The target was a replication factor A C-terminal domain-containing protein from Neocallimastigaceae, possibly a single domain of it: MPITKIRNILSSKQIPNKYRCRVKVVDYMPRKFENFTRPYCTICKKTFDKVKDHEPVCVRCEASGNKIKYAFLFSLLVEDDGKHFLPIIIFEIGKLWKFGTKHYYIDKEKVIGGSKTTLCGNYFDVCIERYKTKQGIRQKVFDTRLI

The starting binder was an antibody Fv: VH: QVQLVQSGAEVKKPGSSVKVSCKASGYNIKYYSMHWVRQAPGQGLEWIGYIFLVMPATEYNQKFKDKATITADESTNTAYMELSSLRSEDTAVYYCARINLNSGYWGQGTLVTVSS VL: DIQMTQSPSTLSASVGDRVTITCSASSSVIAIHWYQQKPGKAPKLLIYTNSNLASGVPARFSGSGSGTEFTLTISSLQPDDFATYYCHQVSDAPLTFGQGTKVEVK

The two are predicted to dock like this:
Amino acid sequence: MPITKIRNILSSKQIPNKYRCRVKVVDYMPRKFENFTRPYCTICKKTFDKVKDHEPVCVRCEASGNKIKYAFLFSLLVEDDGKHFLPIIIFEIGKLWKFGTKHYYIDKEKVIGGSKTTLCGNYFDVCIERYKTKQGIRQKVFDTRLI
Amino acid sequence: QVQLVQSGAEVKKPGSSVKVSCKASGYNIKYYSMHWVRQAPGQGLEWIGYIFLVMPATEYNQKFKDKATITADESTNTAYMELSSLRSEDTAVYYCARINLNSGYWGQGTLVTVSS
Amino acid sequence: DIQMTQSPSTLSASVGDRVTITCSASSSVIAIHWYQQKPGKAPKLLIYTNSNLASGVPARFSGSGSGTEFTLTISSLQPDDFATYYCHQVSDAPLTFGQGTKVEVK
């Protein structure tokens, strides 16, 4: 899959579509790494809010224990030319998040693994899917390929 | 050329509220987080929170969670911060700033003076 | 919250001096910015993400460090460089600032 520039993604009317981009991160949310994860109920198939210092219990069905996993859920703002920017969403259920060549994983609700420089100005390849929602056009990350 | 132009100075009584505006030009505020920072007279800088429309997200310093409300209007390319229940300790210059991992553009600041 | 501690708080220097300001974080941070601020003016970005020189900033300014220890260096101080300098951690909210370092005429 060839590299597509962000300016060409933004001008394209082909939605949905998939792209490979070479980008670097310039912003992210939530603005705290421990909040990149949320508890996920495997029964309801939805995330829910953490309760600090408490074992997670699904707010919808009260499931607990091995019925609850953690999911990565956060967004990055990326750029390729310093002038054009694209928000991308990371959602991955379970203990492993794959981003470029790096793996990030959860231990005790905390993000561990990977290189801290991945979020600090290094270029990487990412595969994204651009799609419409009721709230507008979004981009989500799917499995990436190394060049 | 990125520019952030803030509303003018305000003098307020304790218990009242104020809404500071920050009009952006040279870019679309939808795609960049807009931060608010305060500086009390003769003091250092204190981060209040941000709005990030495209995500969407708003996050606050816990200290200001019940004091500040940050909003934005895409159609006018303008961010706002409202401070409620003003006290004399809220007297400060309030800045809007576009801050991300590779930039930091600041408005000129808005002096809010709270005096009884 | 991550505490950012600058050292020194005040620094007396002469034109031509090499000036070094340090910033220590109470826990590891991914990225800091350095700002210059003059009285009555907004902060001005000097260094972004630890070591990158901002556009239009003179090459005598440099940043280094990672993790918990960061340094701003002015290789040869100029008259325009007398100001207050702040480090700002931009990785984990609340996005805290150092308390500032005033660089003043010796």

The site centred on a target strand running from K24 to M29 and the stretch from P30 to F33 that followed it. Nearby lay a largely hydrophobic surface including L77, F85 and P87. The heavy chain covered the strand and this surface, while light-chain CDR-L3 lay against Y28 and R31 to F33. Residues are numbered sequentially along each chain, rather than by an antibody convention. All structures and binding changes described here were computed, and none was measured.

The first variant carried light-chain D92S, in CDR-L3. The aspartate had rested against target K32 and F33 and hydrogen-bonded to the F33 backbone. The mutation was predicted to impair binding. Serine only grazed Y28, R31 and K32, probably being too short to replace those contacts.

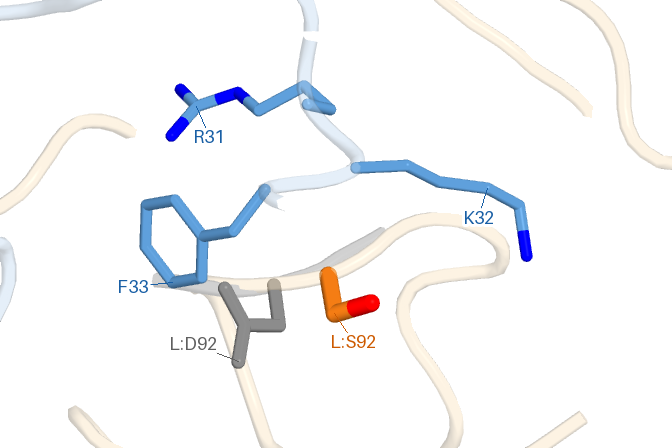
Light-chain D92S beside target R31, K32 and F33, with the old side chain gray, the new one orange and target residues blue. Dashes in these pictures mark polar contacts in a single prediction; the text goes by what most predictions agree on, which may be fewer bonds.

In the same loop, light-chain V90R replaced a valine whose backbone hydrogen-bonded to target R31. This was predicted to impair binding severely. The model found no reliable arrangement for the complex, although a long, positive side chain beside a target arginine could plausibly cause both crowding and repulsion.

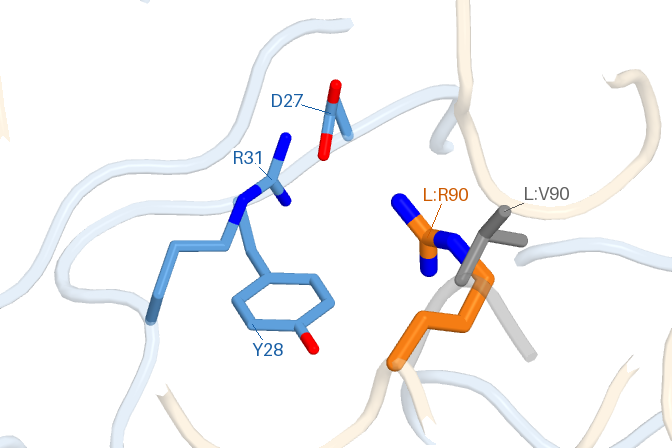
Light-chain V90R near target D27, Y28 and R31.

Heavy-chain Y32F removed the hydroxyl from a CDR-H1 ring lying against target F85. It was predicted to improve binding, and the variant became the parent sequence. Phenylalanine reached L77 as well as F85, suggesting that this greasy patch suited a wholly nonpolar ring. Heavy-chain Y50, V54 and M55 gained contacts with target M29, I89 and L73, respectively, while light-chain D92 lost its hydrogen bond to F33.

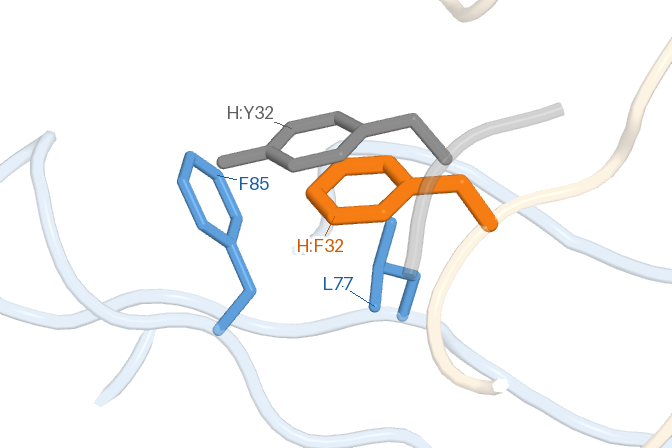
Heavy-chain Y32F with target L77 and F85.

Light-chain I30T altered a CDR-L1 residue that now touched target K108 and I112. Predicted binding was essentially unchanged, and the mutation was not kept. Threonine retained both neighbours and added E109, so this partly charged surface seemed to accept either side chain.

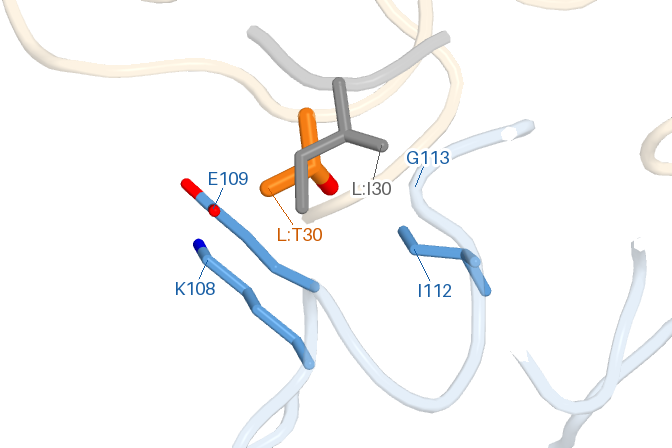
Light-chain I30T near target K108, E109, I112 and G113.

Heavy-chain Y31W/L101H changed two loops. In CDR-H1, Y31 had contacted target L10 and P87. In CDR-H3, L101 had lain against V26, D27, Y28 and I112, with a main-chain hydrogen bond to V26. The pair was predicted to impair binding. Tryptophan lost L10, and histidine hydrogen-bonded to D27 and R31 but gave up V26 and I112. The new polar bonds may not have repaid the lost hydrophobic contact, though neither mutation was tested alone.

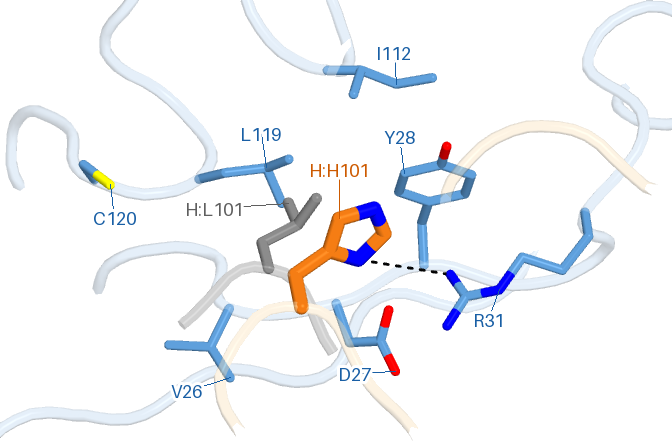
Heavy-chain L101H among target V26, D27, Y28, R31, I112 and L119.

Heavy-chain Y31R, at the tyrosine touching target L10 and P87, was combined with light-chain D92M, whose aspartate now formed a salt bridge with K108. Binding was predicted to stay about the same, and the parent sequence stood. Arginine kept only L10, while methionine traded the salt bridge for contact with F33. Reaching that ring, which serine had not done, may have offset the losses.

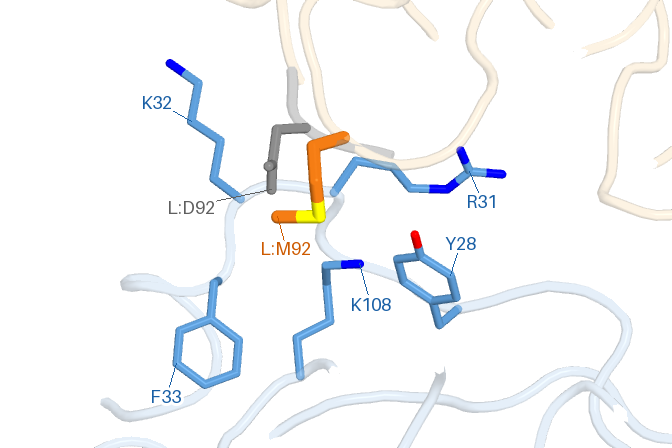
Light-chain D92M near target K32, F33 and K108.

Heavy-chain F52V shrank a CDR-H2 residue in contact with target M29, S75 and P87. The model predicted that it would impair binding. Valine touched only M29, and neighbouring heavy-chain V54 and M55 lost contacts with I89, R138 and L73. The cost may therefore have come partly from how the whole loop settled.

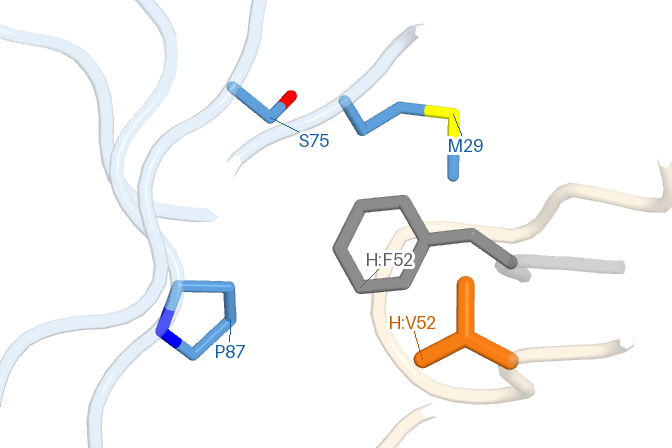
Heavy-chain F52V with target M29, S75 and P87.

In heavy-chain M55F/N100T/N102R, the original methionine had lain across target M29 and L73 to S75, while the CDR-H3 asparagines had touched D27 and V26, respectively. The combination left predicted binding much as it was and was set aside. All three replacements kept those neighbours. Arginine added a salt bridge to E79 but also approached the positive K24, so attraction and repulsion may have cancelled.

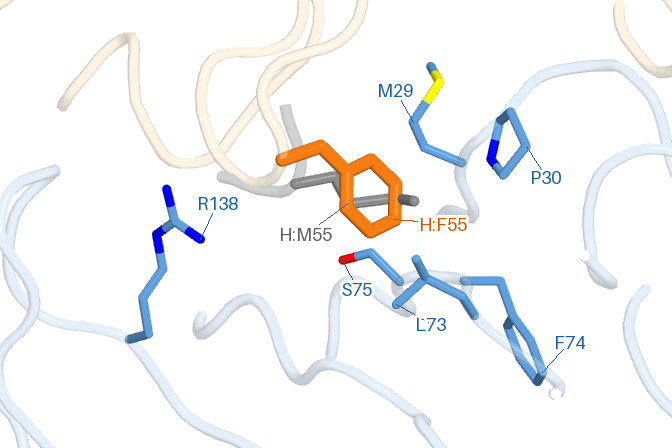
Heavy-chain M55F against target M29, L73, F74, S75 and R138.

Heavy-chain Y31F/N100T paired mutations at the tyrosine on target L10 and P87 and the asparagine on D27. Together they were predicted to improve binding, and both entered the parent sequence. Each residue kept its partners, and heavy-chain S33 lost a hydrogen bond to D27, so the contacts did not explain the gain. A ring without a hydroxyl may have been easier to bury, but this variant could not apportion the credit.

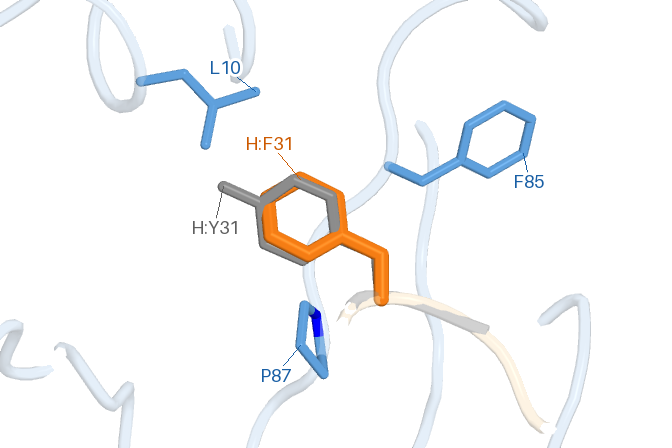
Heavy-chain Y31F with target L10, F85 and P87.

Heavy-chain S33P was then joined with light-chain I30G. The serine had only brushed target D27 and M29, whereas the isoleucine had contacted K108, E109 and I112. This variant was predicted to impair binding. Neither replacement made much contact, and heavy-chain F31 came away from L10 and P87. Proline might have distorted CDR-H1, although the lost isoleucine was also a possible cause.

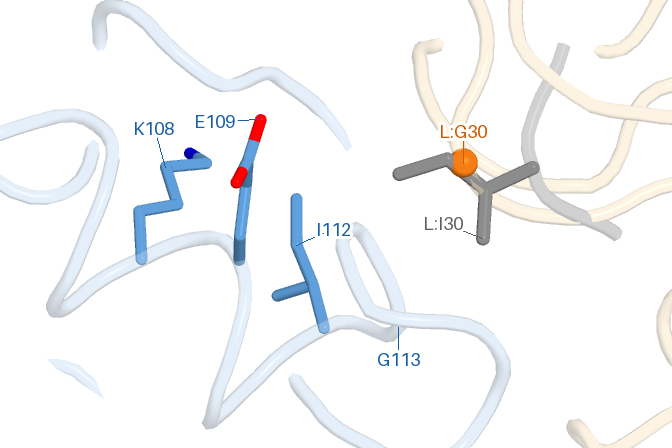
Light-chain I30G near target K108, E109, I112 and G113.

Another variant combined heavy-chain F32Y, at the ring on target L77 and F85, with light-chain A93S, at an alanine that touched R31 and hydrogen-bonded through its backbone to R31 and K32. The changes were predicted to impair binding. Serine preserved those bonds, but tyrosine lost F85 and heavy-chain F31 lost L10. Given the earlier result for Y32F alone, the restored hydroxyl was the likelier cause.

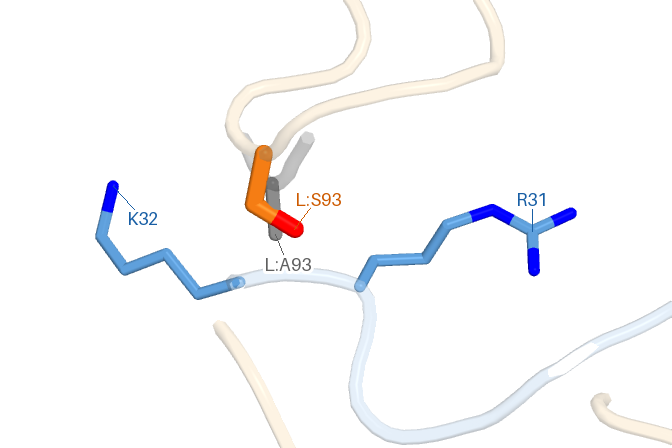
Light-chain A93S beside target R31 and K32.

Heavy-chain F52D/N102Y was tested together with light-chain I30G. F52 had been touching target M29 and S75, N102 had touched V26, and I30 had met K108, E109 and I112. The three were predicted to improve binding and were carried forward in a new parent sequence. Tyrosine spanned K24 and V26, while aspartate kept only M29 and glycine made little contact. Heavy-chain L101 gained C120, and light-chain D92 and L95 gained F33 and R31, though some CDR-H2 contacts were lost. Broader coverage of the strand may have helped, but no single mutation could be credited. Evidently, position 52 did not need a ring in this combination.

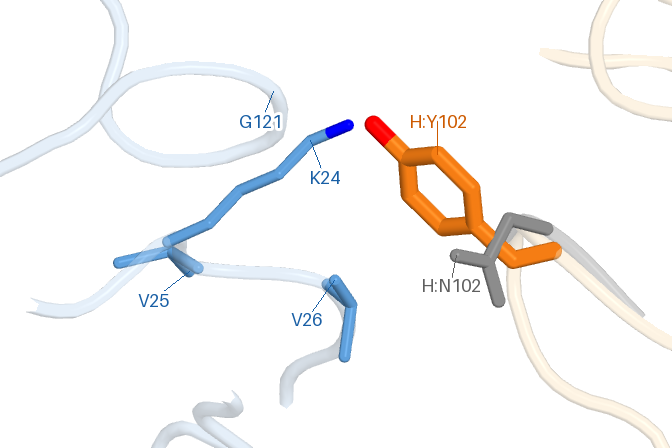
Heavy-chain N102Y with target K24, V25, V26 and G121.

Heavy-chain S33P was next tried alone, with the serine now resting on target M29. Proline was predicted to impair binding. It still touched M29, but heavy-chain M55 lost that residue and light-chain D92 lost F33. Its rigid backbone probably shifted the fit, which could also account for the earlier proline variant.

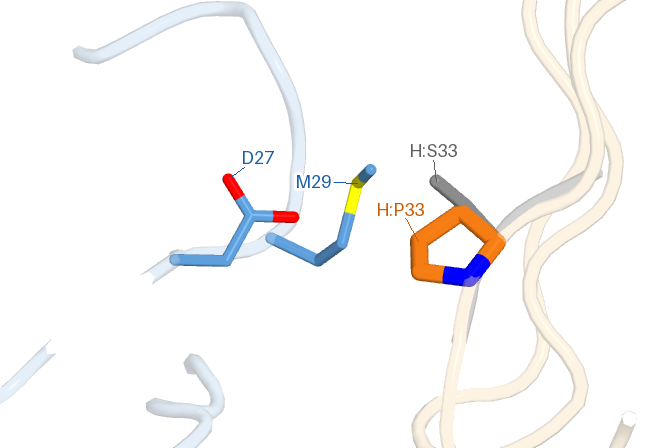
Heavy-chain S33P near target D27 and M29.

Heavy-chain F32W/T100L enlarged both the ring on target L77 and F85 and the threonine on D27. The prediction was that binding would be greatly impaired. Both residues kept their partners, while heavy-chain F31 lost L10 and light-chain L95 lost R31. Extra bulk may have displaced the loops, but these modest contact changes did not explain so large an effect.

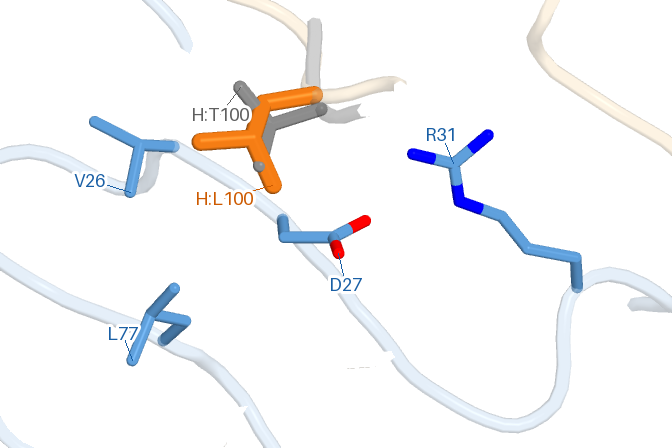
Heavy-chain T100L near target V26, D27, R31 and L77.

Heavy-chain F31Y returned a hydroxyl to the ring now touching target L10, F85 and P87. This single mutation was predicted to impair binding. Tyrosine held only P87, supporting the inference that phenylalanine fitted this hydrophobic surface better and had contributed to the gain from Y31F/N100T.

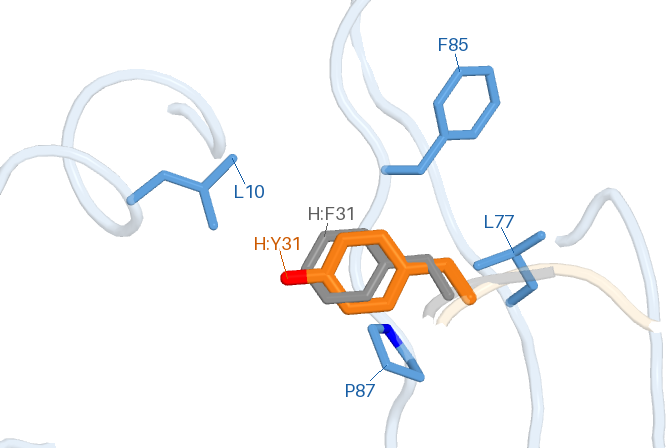
Heavy-chain F31Y with target L10, L77, F85 and P87.

Heavy-chain V54D was combined with light-chain S91R/A93K. The valine had contacted target P87 and hydrogen-bonded through its backbone to R138, while the light-chain residues had made backbone bonds to Y28, R31 and K32. These mutations were predicted to impair binding sharply, and no dependable model of the complex emerged. An acid beside P87, or added positive charges near R31 and K32, could have been responsible.

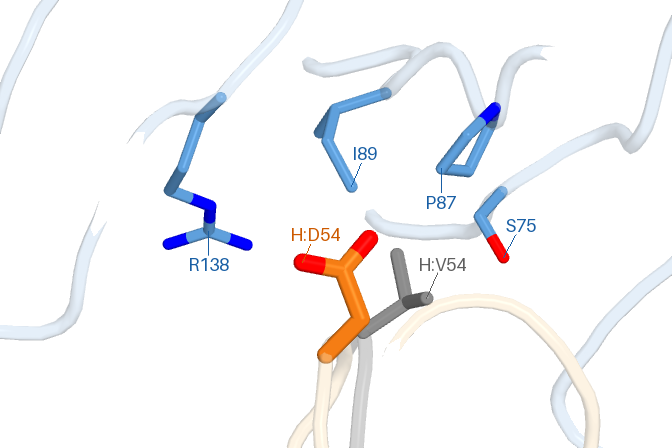
Heavy-chain V54D, overlaid on the earlier design's pose, near target S75, P87, I89 and R138.

Heavy-chain F31Q, at the ring on target L10, F85 and P87, was paired with light-chain V90I/S91Y, at residues whose backbones bonded to R31 and Y28. The variant was predicted to impair binding. Both backbone bonds survived and tyrosine added F33 and K116, but glutamine scarcely reached the target and heavy-chain L101 lost I112. The lost hydrophobic contacts may have outweighed the additions.

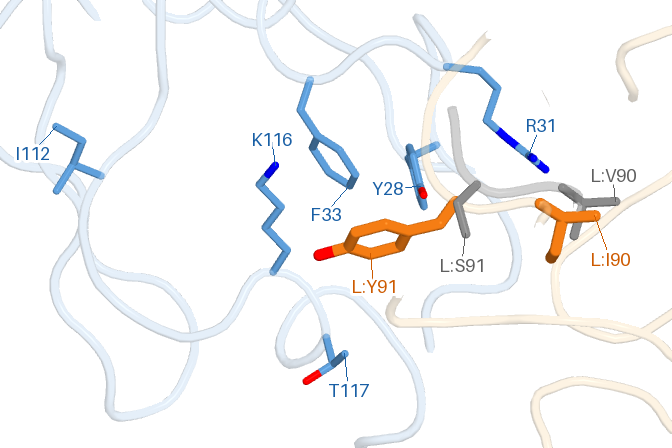
Light-chain V90I/S91Y near target Y28, R31, F33, I112 and K116.

The best design carried heavy-chain Y31F/Y32F/F52D/N100T/N102Y and light-chain I30G. It had a confidently modelled interface and was predicted to bind far better than the starting antibody: VH: QVQLVQSGAEVKKPGSSVKVSCKASGYNIKFFSMHWVRQAPGQGLEWIGYIDLVMPATEYNQKFKDKATITADESTNTAYMELSSLRSEDTAVYYCARITLYSGYWGQGTLVTVSS VL: DIQMTQSPSTLSASVGDRVTITCSASSSVGAIHWYQQKPGKAPKLLIYTNSNLASGVPARFSGSGSGTEFTLTISSLQPDDFATYYCHQVSDAPLTFGQGTKVEVK

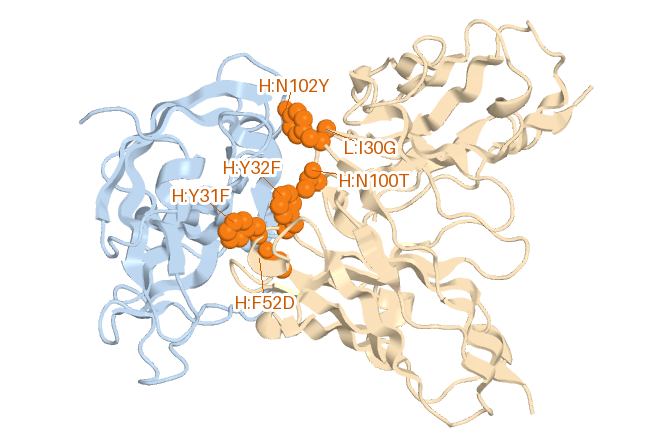
The final complex, with the target pale blue, the binder pale orange and side chains differing from the start shown as orange spheres.

The predictions favored phenylalanine at heavy-chain 31 and 32, covering target L10, L77, F85 and P87. Each outperformed tyrosine in a direct comparison. The favored design also placed nonpolar heavy-chain V54 on P87, M55 across M29 and L73 to S75, and L101 against V26 to Y28, I112 and C120. Heavy-chain T100 on D27 and Y102 on K24 and V26 completed the cover of the strand, although their benefit was never isolated. Light-chain 90, 91 and 93 held Y28, R31 and K32 through backbone hydrogen bonds and retained compact, uncharged side chains. Light-chain 92 appeared to need enough length to reach F33 or K108, whereas light-chain 30 tolerated smaller residues.

The predictions argued against proline at heavy-chain 33, valine at heavy-chain 52, serine at light-chain 92 and, most strongly, arginine at light-chain 90. Combined mutations also gave reason to avoid further positive charge in CDR-L3, an acid at heavy-chain 54, and extra bulk at heavy-chain 32 and 100 together.